The target is a putative toxin-antitoxin system toxin component of the PIN family, from Comamonadaceae.

Target sequence: MSSVPEKVVLDTSVLISAAIYPQSPAAQAVMAALLMGRVYRSEDTFEELRSVLTRPKFDRYFIEKVFTRFDFLASFEQASEIAEVNQVCTDCADPKDNMFLSLAVSVGADCIVSGDKAHLISMHPYRGIEILSVGDFLRRVQRQ

Starting minibinder: QKDPARFLERLIIRFLEKVAEEDDEEEDESALARLRFALNLFNEDESFSKIFRELYREYLERRRRRRRRR

The two are predicted to dock like this:
């Protein structure tokens, strides 16, 4: 059984971790998703990423870096596919989690890759969509 | 994972093989964006940077050859 997800949604925490720790498992997962499959974004998910990554609490990770947080944002935008969210999911109390579920359903995603947060991962599986931790996603990729 | 660079190198080689099988200009631009992202994100790993630049150069040469035939 092929286990490598083709259509992937990445939650904000995974992308933030990749941007601040490029040698991390999160960074590996982001690039594996982009190289082995298709990564989707919506206007709302990209705006959340931009809003969070530009907060002052993250300034220290980009001091004197050649590849800045704005370069990361531009690169992710160019490498991912924008999609319209035409199906709205409200199964979570947190609107940010519903935003990722809605995007994933709208594009027919195979999985959402999430940090080790209890909320979104506890929704696995969601309407045939797997919600995988970074580690589980990487183990899936490595079996190929 | 002992060596993230080796893992990513294998992914990039597999990616380049898939791209070589397609002759689609829009897909070429997406492929280039993804390869540039990888190069820039992992630029501090010297062994990965060297190998990746060689693979990226090969991709650009294959792309240029395909466009000349058109």
């Amino acid at each position: 059984m092929s286990s490598v997800p083709e259509k992937v949604v990445l939650d904000t925490s995974v992308l933030i971790s990749a941007a601040i720790y490029p040698q991390s498992p999160a960074a590996q997962a982001v690039m594996a998703a982009l190289l082995m499959g298709r990564v989707y974004r919506s206007e709302d998910t990209f705006e959340e990423l931009r809003s969070v990554l530009t907060r002052p609490k993250f300034d220290r990770y980009f001091i004197e870096k050649v590849f800045t947080r704005f370069d990361f944002l531009a690169s992710f935008e160019q490498a991912s596919e924008i999609a319209e969210v035409n199906q709205v999911c409200t199964d979570c109390a947190d609107p940010k989690d519903n935003m990722f579920l809605s995007l994933a359903v709208s594009v027919g995603a195979d999985c959402i890759v999430s940090g080790d947060k209890a909320h979104l991962i506890s929704m696995h599986p969601y309407r045939g969509i797997e919600i995988l931790s970074v580690g589980d996603f990487l183990r899936r990729v490595q079996r190929q | 994972q002992k060596d993230p660079a080796r893992f990513l190198e294998r992914l990039i080689i597999r990616f380049l093989e898939k791209v070589a099988e397609e002759d689609d200009e829009e897909e070429d631009e997406s492929a280039l964006a993804r390869l540039r992202f990888a190069l820039n994100l992992f630029n501090e790993d010297e062994s990965f940077s060297k190998i990746f630049r060689e693979l990226y150069r090969e991709y650009l040469e294959r792309r240029r050859r395909r466009r000349r035939r058109r």

None of these binders was made or tested, so every structure and binding outcome here is a prediction.

## Variant 1

The binder's Gln1 went to Asn, Phe7 to Leu and Asn40 to Gly. Gln1 had hydrogen-bonded to target Gln142, Phe7 had rested on target Ala32, Leu138, Val141 and Gln142, and Asn40 on target Phe67.

The variant scored above the starting design and became the baseline. Leu7 kept Val141 and Gln142, while Asn1 and Gly40 hardly reached the target. Binder Leu11 gained target Leu35 and Val141, perhaps reflecting a better seating, though no single mutation can be credited.

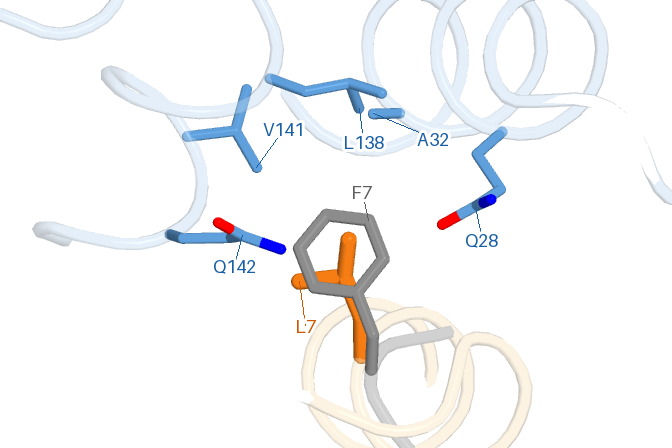
Phe7 to Leu near target Ala32, Val141 and Gln142, with the old side chain gray, the new one orange and target residues blue. Each close-up shows one of several predicted models, with close polar atoms joined by dashes; the text follows the consensus of the predictions, so the two can differ.

## Variant 2

Phe15, which lay against target Leu35 from the binder's first helix, was changed to Val.

This scored far below the baseline. Val15 still touched Leu35, but contacts slipped elsewhere, including binder Leu11 on target Val141. The large ring may brace the surrounding interface better than a short, branched side chain.

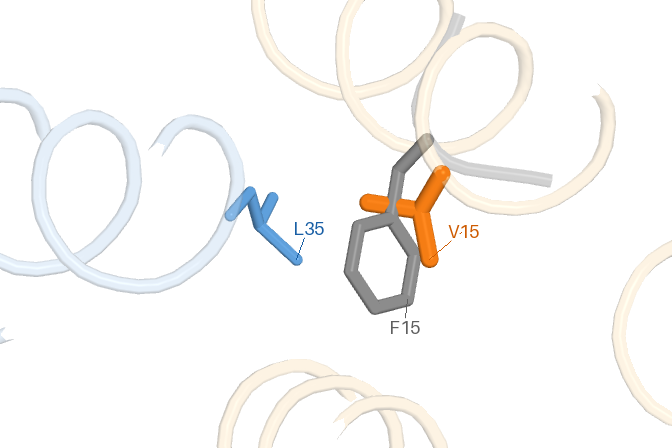
Phe15 to Val beside target Leu35.

## Variant 3

The second helix took Ala33 to Gly, Phe37 to Met and Leu41 to Ala. Ala33 had touched target Gln78, while Phe37 and Leu41 shared a hydrophobic patch including target Met31, Phe67 and Phe72.

The combination scored far below the baseline. Met37 kept much of the ring's footprint, but Gly33 and Ala41 only grazed the target. Lost nonpolar bulk is a likely cause, and glycine may also have loosened the helix.

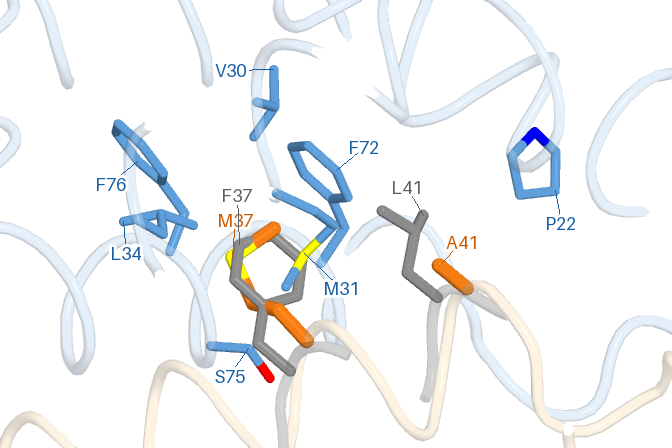
Phe37 to Met and Leu41 to Ala near target Pro22, Met31 and Phe72.

## Variant 4

Leu41 alone was mutated, to Arg. It had nestled among target Pro22, Met31, Phe67 and Phe72.

The score fell far below the baseline. Arg41 kept those neighbors and added hydrogen bonds to the backbone of target Ala18 and Ala19. These probably could not repay the cost of burying a charge among nonpolar residues.

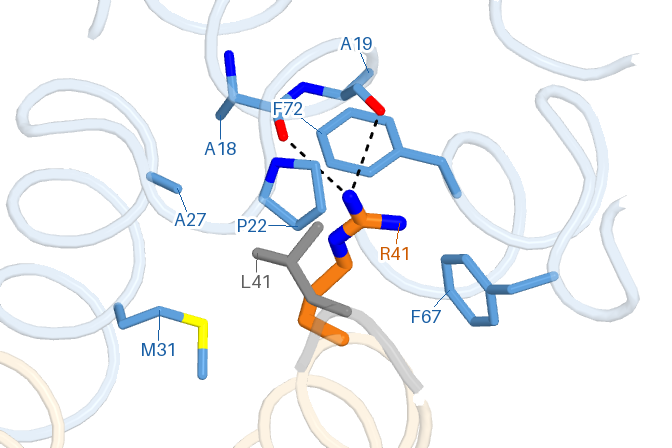
Leu41 to Arg among target Ala18, Ala19, Pro22 and Phe72.

## Variant 5

Phe37 to Leu came with Asn43 to Trp and Asp45 to Lys. Phe37 had covered a stretch including target Val30, Leu34 and Phe76. In the following loop, Asn43 had brushed target Val66 and Phe67, and Asp45 had no stable contact.

Together they scored far below the baseline. Leu37 lost Val30, Leu34 and Phe76, and the new loop residues added almost nothing. Leucine may be too small for this hollow, although it was not tried alone.

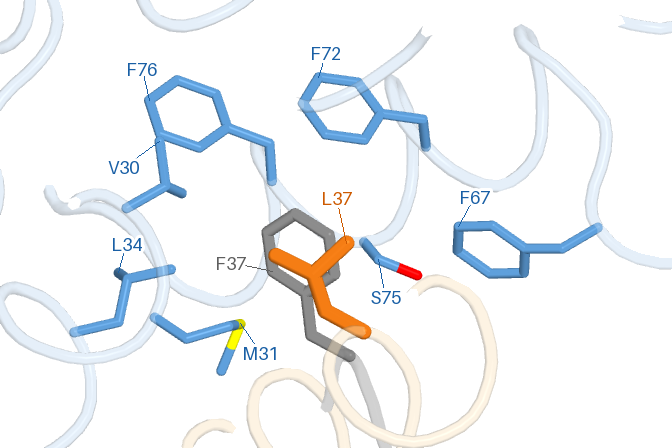
Phe37 to Leu near target Val30, Leu34, Phe72 and Phe76.

## Variant 6

Leu8, in light contact with target Gln28, Met31 and Ala32, became Thr.

It scored below the baseline. Thr8 hydrogen-bonded to Gln28 and leaned on Met31, but binder Leu11 and Ile12 both lost target Leu35. Threonine is more polar and less suited to a helix, which may have unsettled the nearby packing.

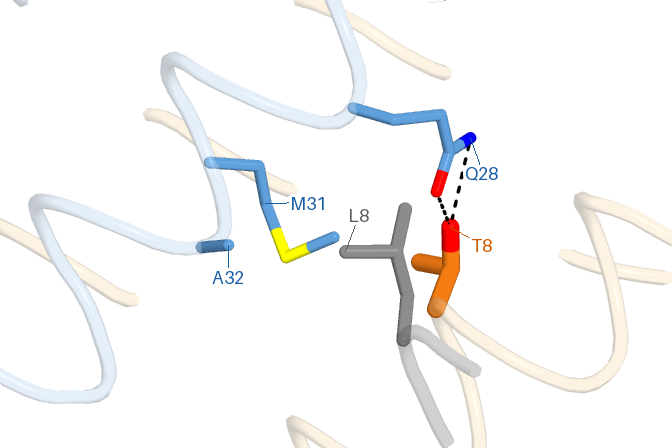
Leu8 to Thr beside target Gln28, Met31 and Ala32.

## Variant 7

Leu41 to Val altered the residue sitting among target Pro22, Met31, Phe67 and Phe72.

This variant scored below the baseline, though less steeply than arginine had. Val41 held Pro22 and Phe72 but lost the other two, suggesting suitable chemistry with too little reach.

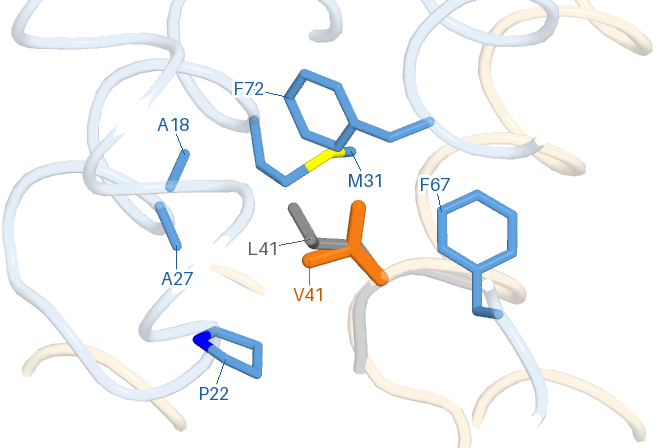
Leu41 to Val near target Pro22, Met31, Phe67 and Phe72.

## Variant 8

Phe37 went to Gln, Leu41 to Ala and Glu44 to Leu. The first two had filled the patch around target Phe72, and Glu44 had lain against target Lys65.

The result scored far below the baseline. No reliable binding arrangement emerged, so new contacts cannot be described. Removing two large hydrophobic side chains plausibly left the second helix without an anchor.

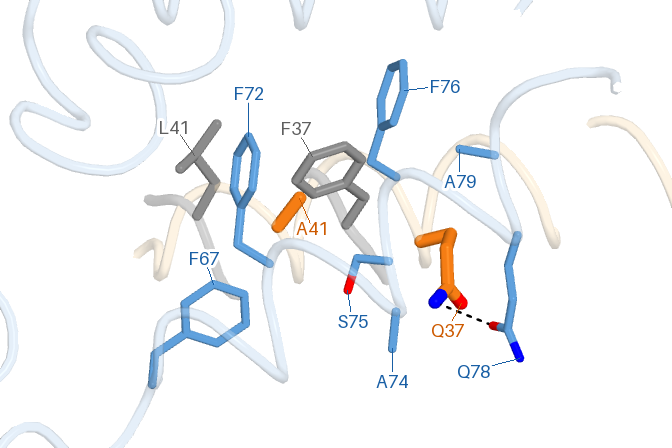
Phe37 to Gln and Leu41 to Ala near target Phe67, Phe72 and Phe76.

## Variant 9

The mutations were Arg10 to Met, Gly40 to Val and Glu44 to Gln. Arg10 had skimmed target Gln142 and Gly40 target Phe67, while Glu44 rested on target Lys65.

This set scored far below the baseline. Met10 found no partner and Gln44 nearly left Lys65. Val40 met target Phe67, Asp71 and Ser75, but binder Phe37 lost Phe67 and Leu41 lost target Pro22, so the added bulk may have displaced its neighbors.

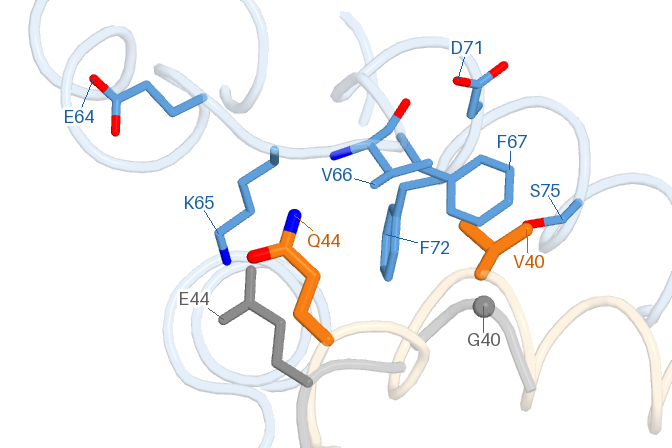
Gly40 to Val and Glu44 to Gln near target Lys65, Phe67, Asp71 and Ser75.

## Variant 10

Leu7 became Trp, Lys18 became Arg and Tyr59 became Val. Only Leu7 had been in steady contact, with target Val141 and Gln142.

Scoring above the baseline, this variant replaced it. Trp7 added target Ala32, Arg18 hydrogen-bonded to the backbone of target Met36, and Val59 made no lasting contact. Binder Arg10 also bonded to the Gln142 backbone. Both the broader ring and the new bonds could have helped, but their shares cannot be separated.

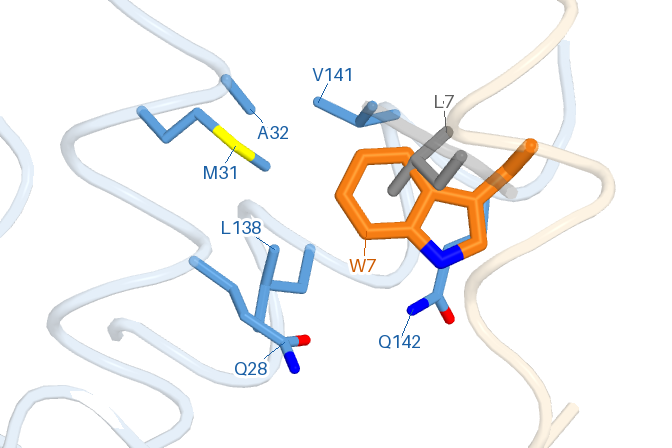
Leu7 to Trp near target Ala32, Val141 and Gln142, with the old binder laid onto the new pose.

## Variant 11

Binder Leu35 went to Ile, Phe37 to Met and Phe42 to Gln. Leu35 had barely met the target's own Leu35, Phe37 had occupied the hollow by target Phe72, and Phe42 had covered target Ala27 and Met31.

The trio scored below the baseline. Ile35 made no stable contact, Met37 kept most of the hollow, and Gln42 traded Ala27 for a hydrogen bond to the backbone of target Pro22. That bond probably did not offset losing two aromatic rings.

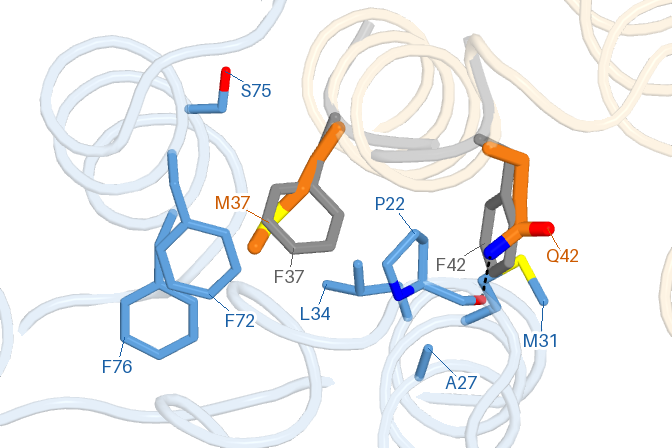
Phe37 to Met and Phe42 to Gln near target Pro22, Ala27, Met31 and Phe72.

## Variant 12

Leu41, now touching target Pro22, Ala27, Phe67 and Phe72, was replaced with Lys.

The variant scored far below the baseline. Lys41 bonded to the backbone of target Ala18 and touched Pro22 and Met31, but left both phenylalanines. As with arginine, a charge seems poorly accommodated here.

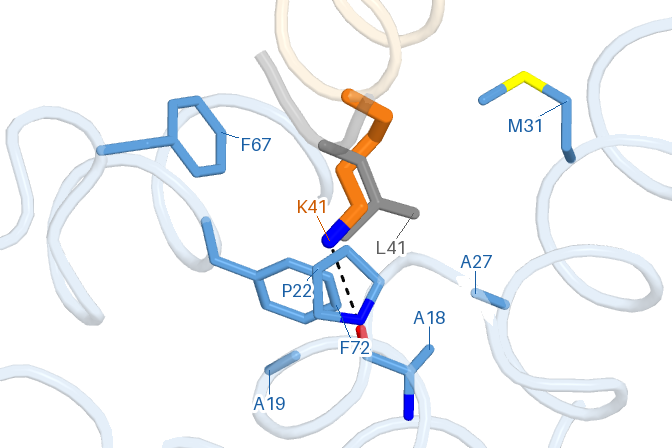
Leu41 to Lys among target Ala18, Pro22, Phe67 and Phe72.

## Variant 13

Ala38, on the second helix and without a steady target contact, was mutated to Leu.

This scored above the baseline and was carried forward. Leu38 reached target Met31, Leu34 and Leu35, apparently filling nonpolar space that alanine had left empty. The gain came even though binder Leu41 lost target Pro22 and Ala27.

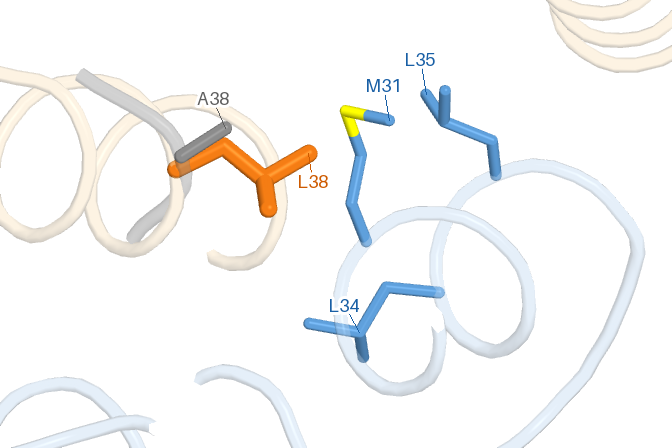
Ala38 to Leu against target Met31, Leu34 and Leu35.

## Variant 14

Phe15 to Tyr was combined with Arg34 to Glu and Phe42 to Ile. Phe15 had touched target Leu35, and Phe42 target Ala27 and Met31. Arg34 had hydrogen-bonded to the backbone of target Leu34 and Gly37.

The design scored far below the baseline. Tyr15 kept Leu35, Ile42 lost Ala27, and Glu34 merely touched target Ala79. Glutamate cannot donate hydrogen bonds to backbone carbonyls as arginine does, which may explain part of the drop.

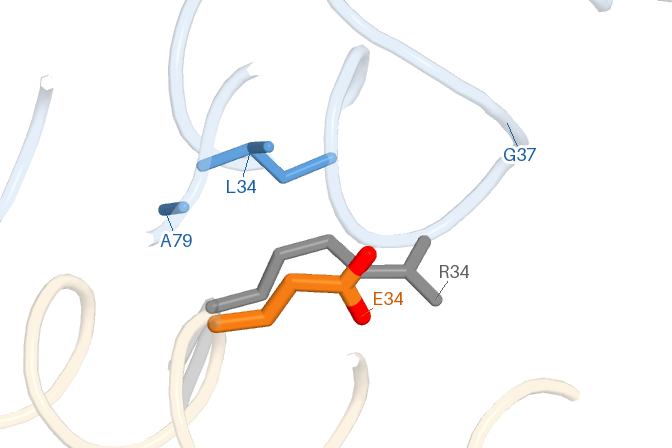
Arg34 to Glu near target Leu34, Gly37 and Ala79.

## Variant 15

Arg34 became Gln, Leu38 became Phe and Leu41 became Lys. Arg34 had held the target backbone at Leu34 and Gly37, Leu38 had covered target Met31, Leu34 and Leu35, and Leu41 had touched target Phe72.

These scored far below the baseline, with no dependable placement on the target. Lys41 had already been costly alone, so little can be concluded about the other two.

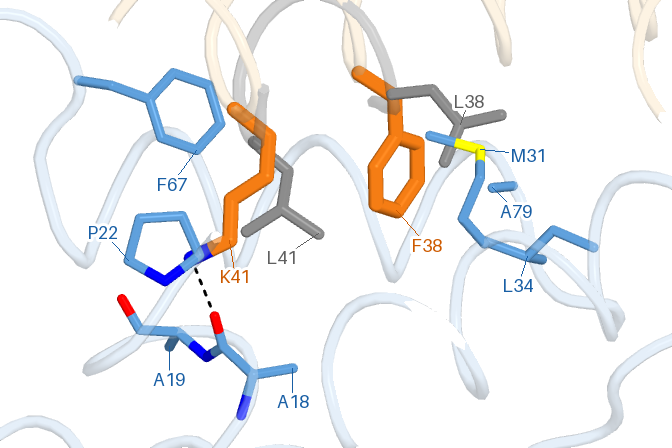
Leu41 to Lys and Leu38 to Phe near target Pro22, Met31 and Leu34.

## Variant 16

Leu8 went to Lys, Leu38 to Glu and Phe52, on the third helix, to Leu. All three had touched target Met31, and the latter two also target Leu35.

The score landed far below the baseline, and the binder's position was again uncertain. Two new charges facing this greasy surface are the likeliest explanation.

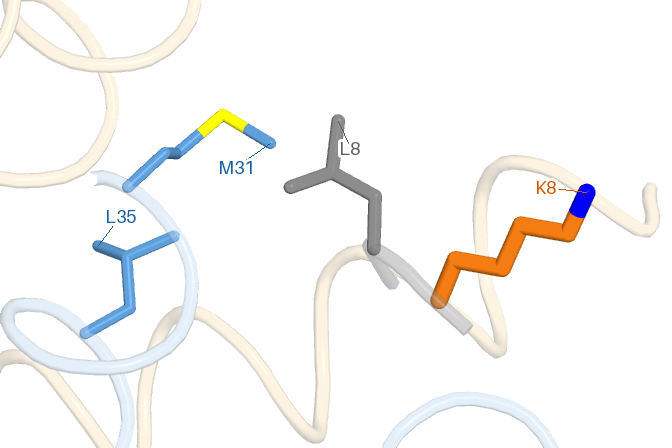
Leu8 to Lys near target Met31 and Leu35, with the variant laid onto the earlier design's pose.

## Variant 17

This variant carried Phe15 to Tyr, Leu38 to His and Phe52 to Met. Each old residue had rested on target Leu35, with Leu38 and Phe52 also on target Met31.

It scored far below the baseline. Tyr15 stayed on Leu35, but His38 kept only Met31 and Met52 lost steady contact. Thinner hydrophobic cover over the patch was probably responsible.

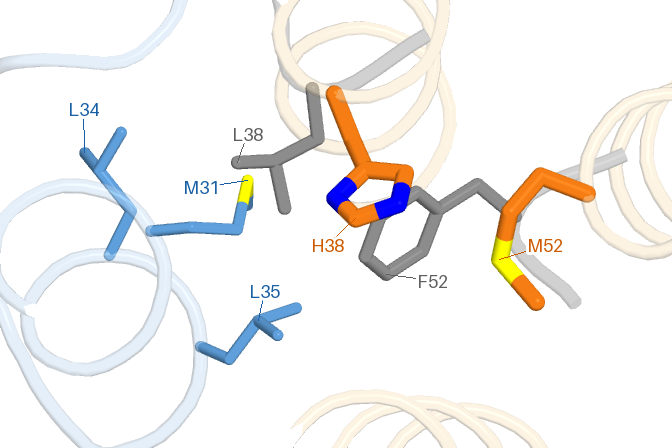
Leu38 to His and Phe52 to Met near target Met31, Leu34 and Leu35.

## Variant 18

Lys2 and Arg10 each went to Glu, and Phe52 to His. Lys2 had no stable contact, Arg10 had bonded to the backbone of target Gln142 and Gln144, and Phe52 had covered target Met31 and Leu35.

The three scored far below the baseline. Neither glutamate engaged the target, and His52 only brushed Met31. The lost hydrogen bonds and lost packing may both have mattered.

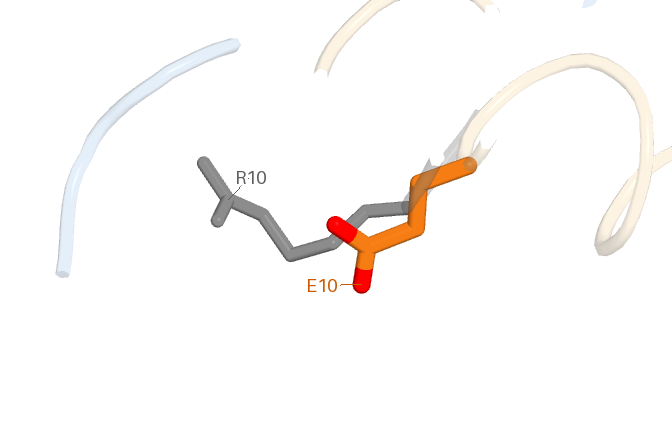
Arg10 to Glu, with the old binder laid onto the new pose and no target residue close enough to draw.

## Variant 19

Arg10 became Asp, Arg18 became Leu and Ala33 became Val. Arg10 had held the target's C-terminal backbone, Arg18 had formed a salt bridge with target Glu6 and a hydrogen bond to the Met36 backbone, and Ala33 had touched target Gln78.

This scored below the baseline. Asp10 lost contact and Leu18 barely reached Met36. Val33 added target Ala79, which presumably could not replace both arginines' polar interactions.

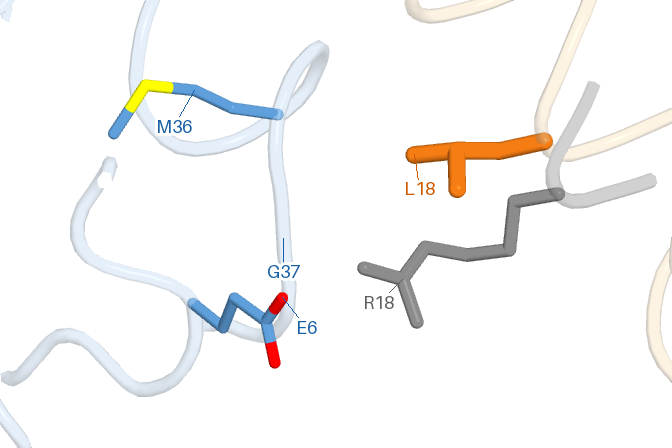
Arg18 to Leu near target Glu6, Met36 and Gly37.

## What the target wants

Variant 13 was the best design, scoring far above the start with a confidently predicted interface. It carried Gln1 to Asn, Phe7 to Trp, Lys18 to Arg, Ala38 to Leu, Asn40 to Gly and Tyr59 to Val.

Final sequence: NKDPARWLERLIIRFLERVAEEDDEEEDESALARLRFLLGLFNEDESFSKIFRELYREVLERRRRRRRRR

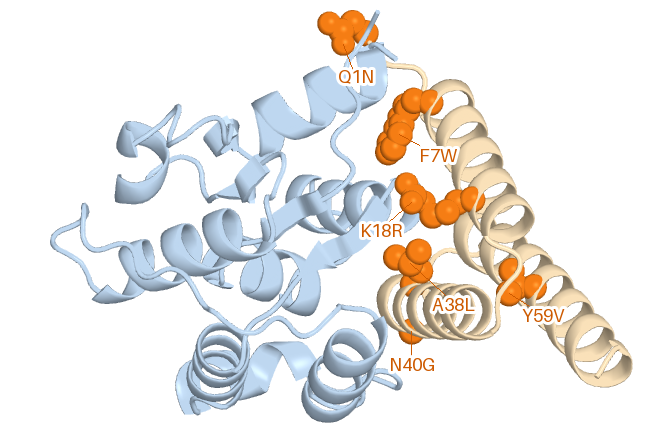
The final complex, with the target pale blue, the binder pale orange and side chains that differ from the start as orange spheres.

The predictions favor broad hydrophobic cover of target Met31, Leu34 and Leu35, supplied by binder Leu8, Leu11, Phe15, Leu38, Phe42 and Phe52. Phe37 and Leu41 extend it toward target Phe72, and Trp7 toward target Val141. Around the rim, they favor arginines at binder positions 10, 18 and 34, which reach the target's backbone and, from 18, its Glu6.

Single mutations give the firmest evidence, favoring leucine at 8, 38 and 41 and phenylalanine over valine at 15. The other preferences rest on combined mutations or modelled contacts. The predictions argue against shrinking the hydrophobic anchors, stripping the rim arginines, or putting polar and charged groups into the nonpolar center, even when they gain a hydrogen bond.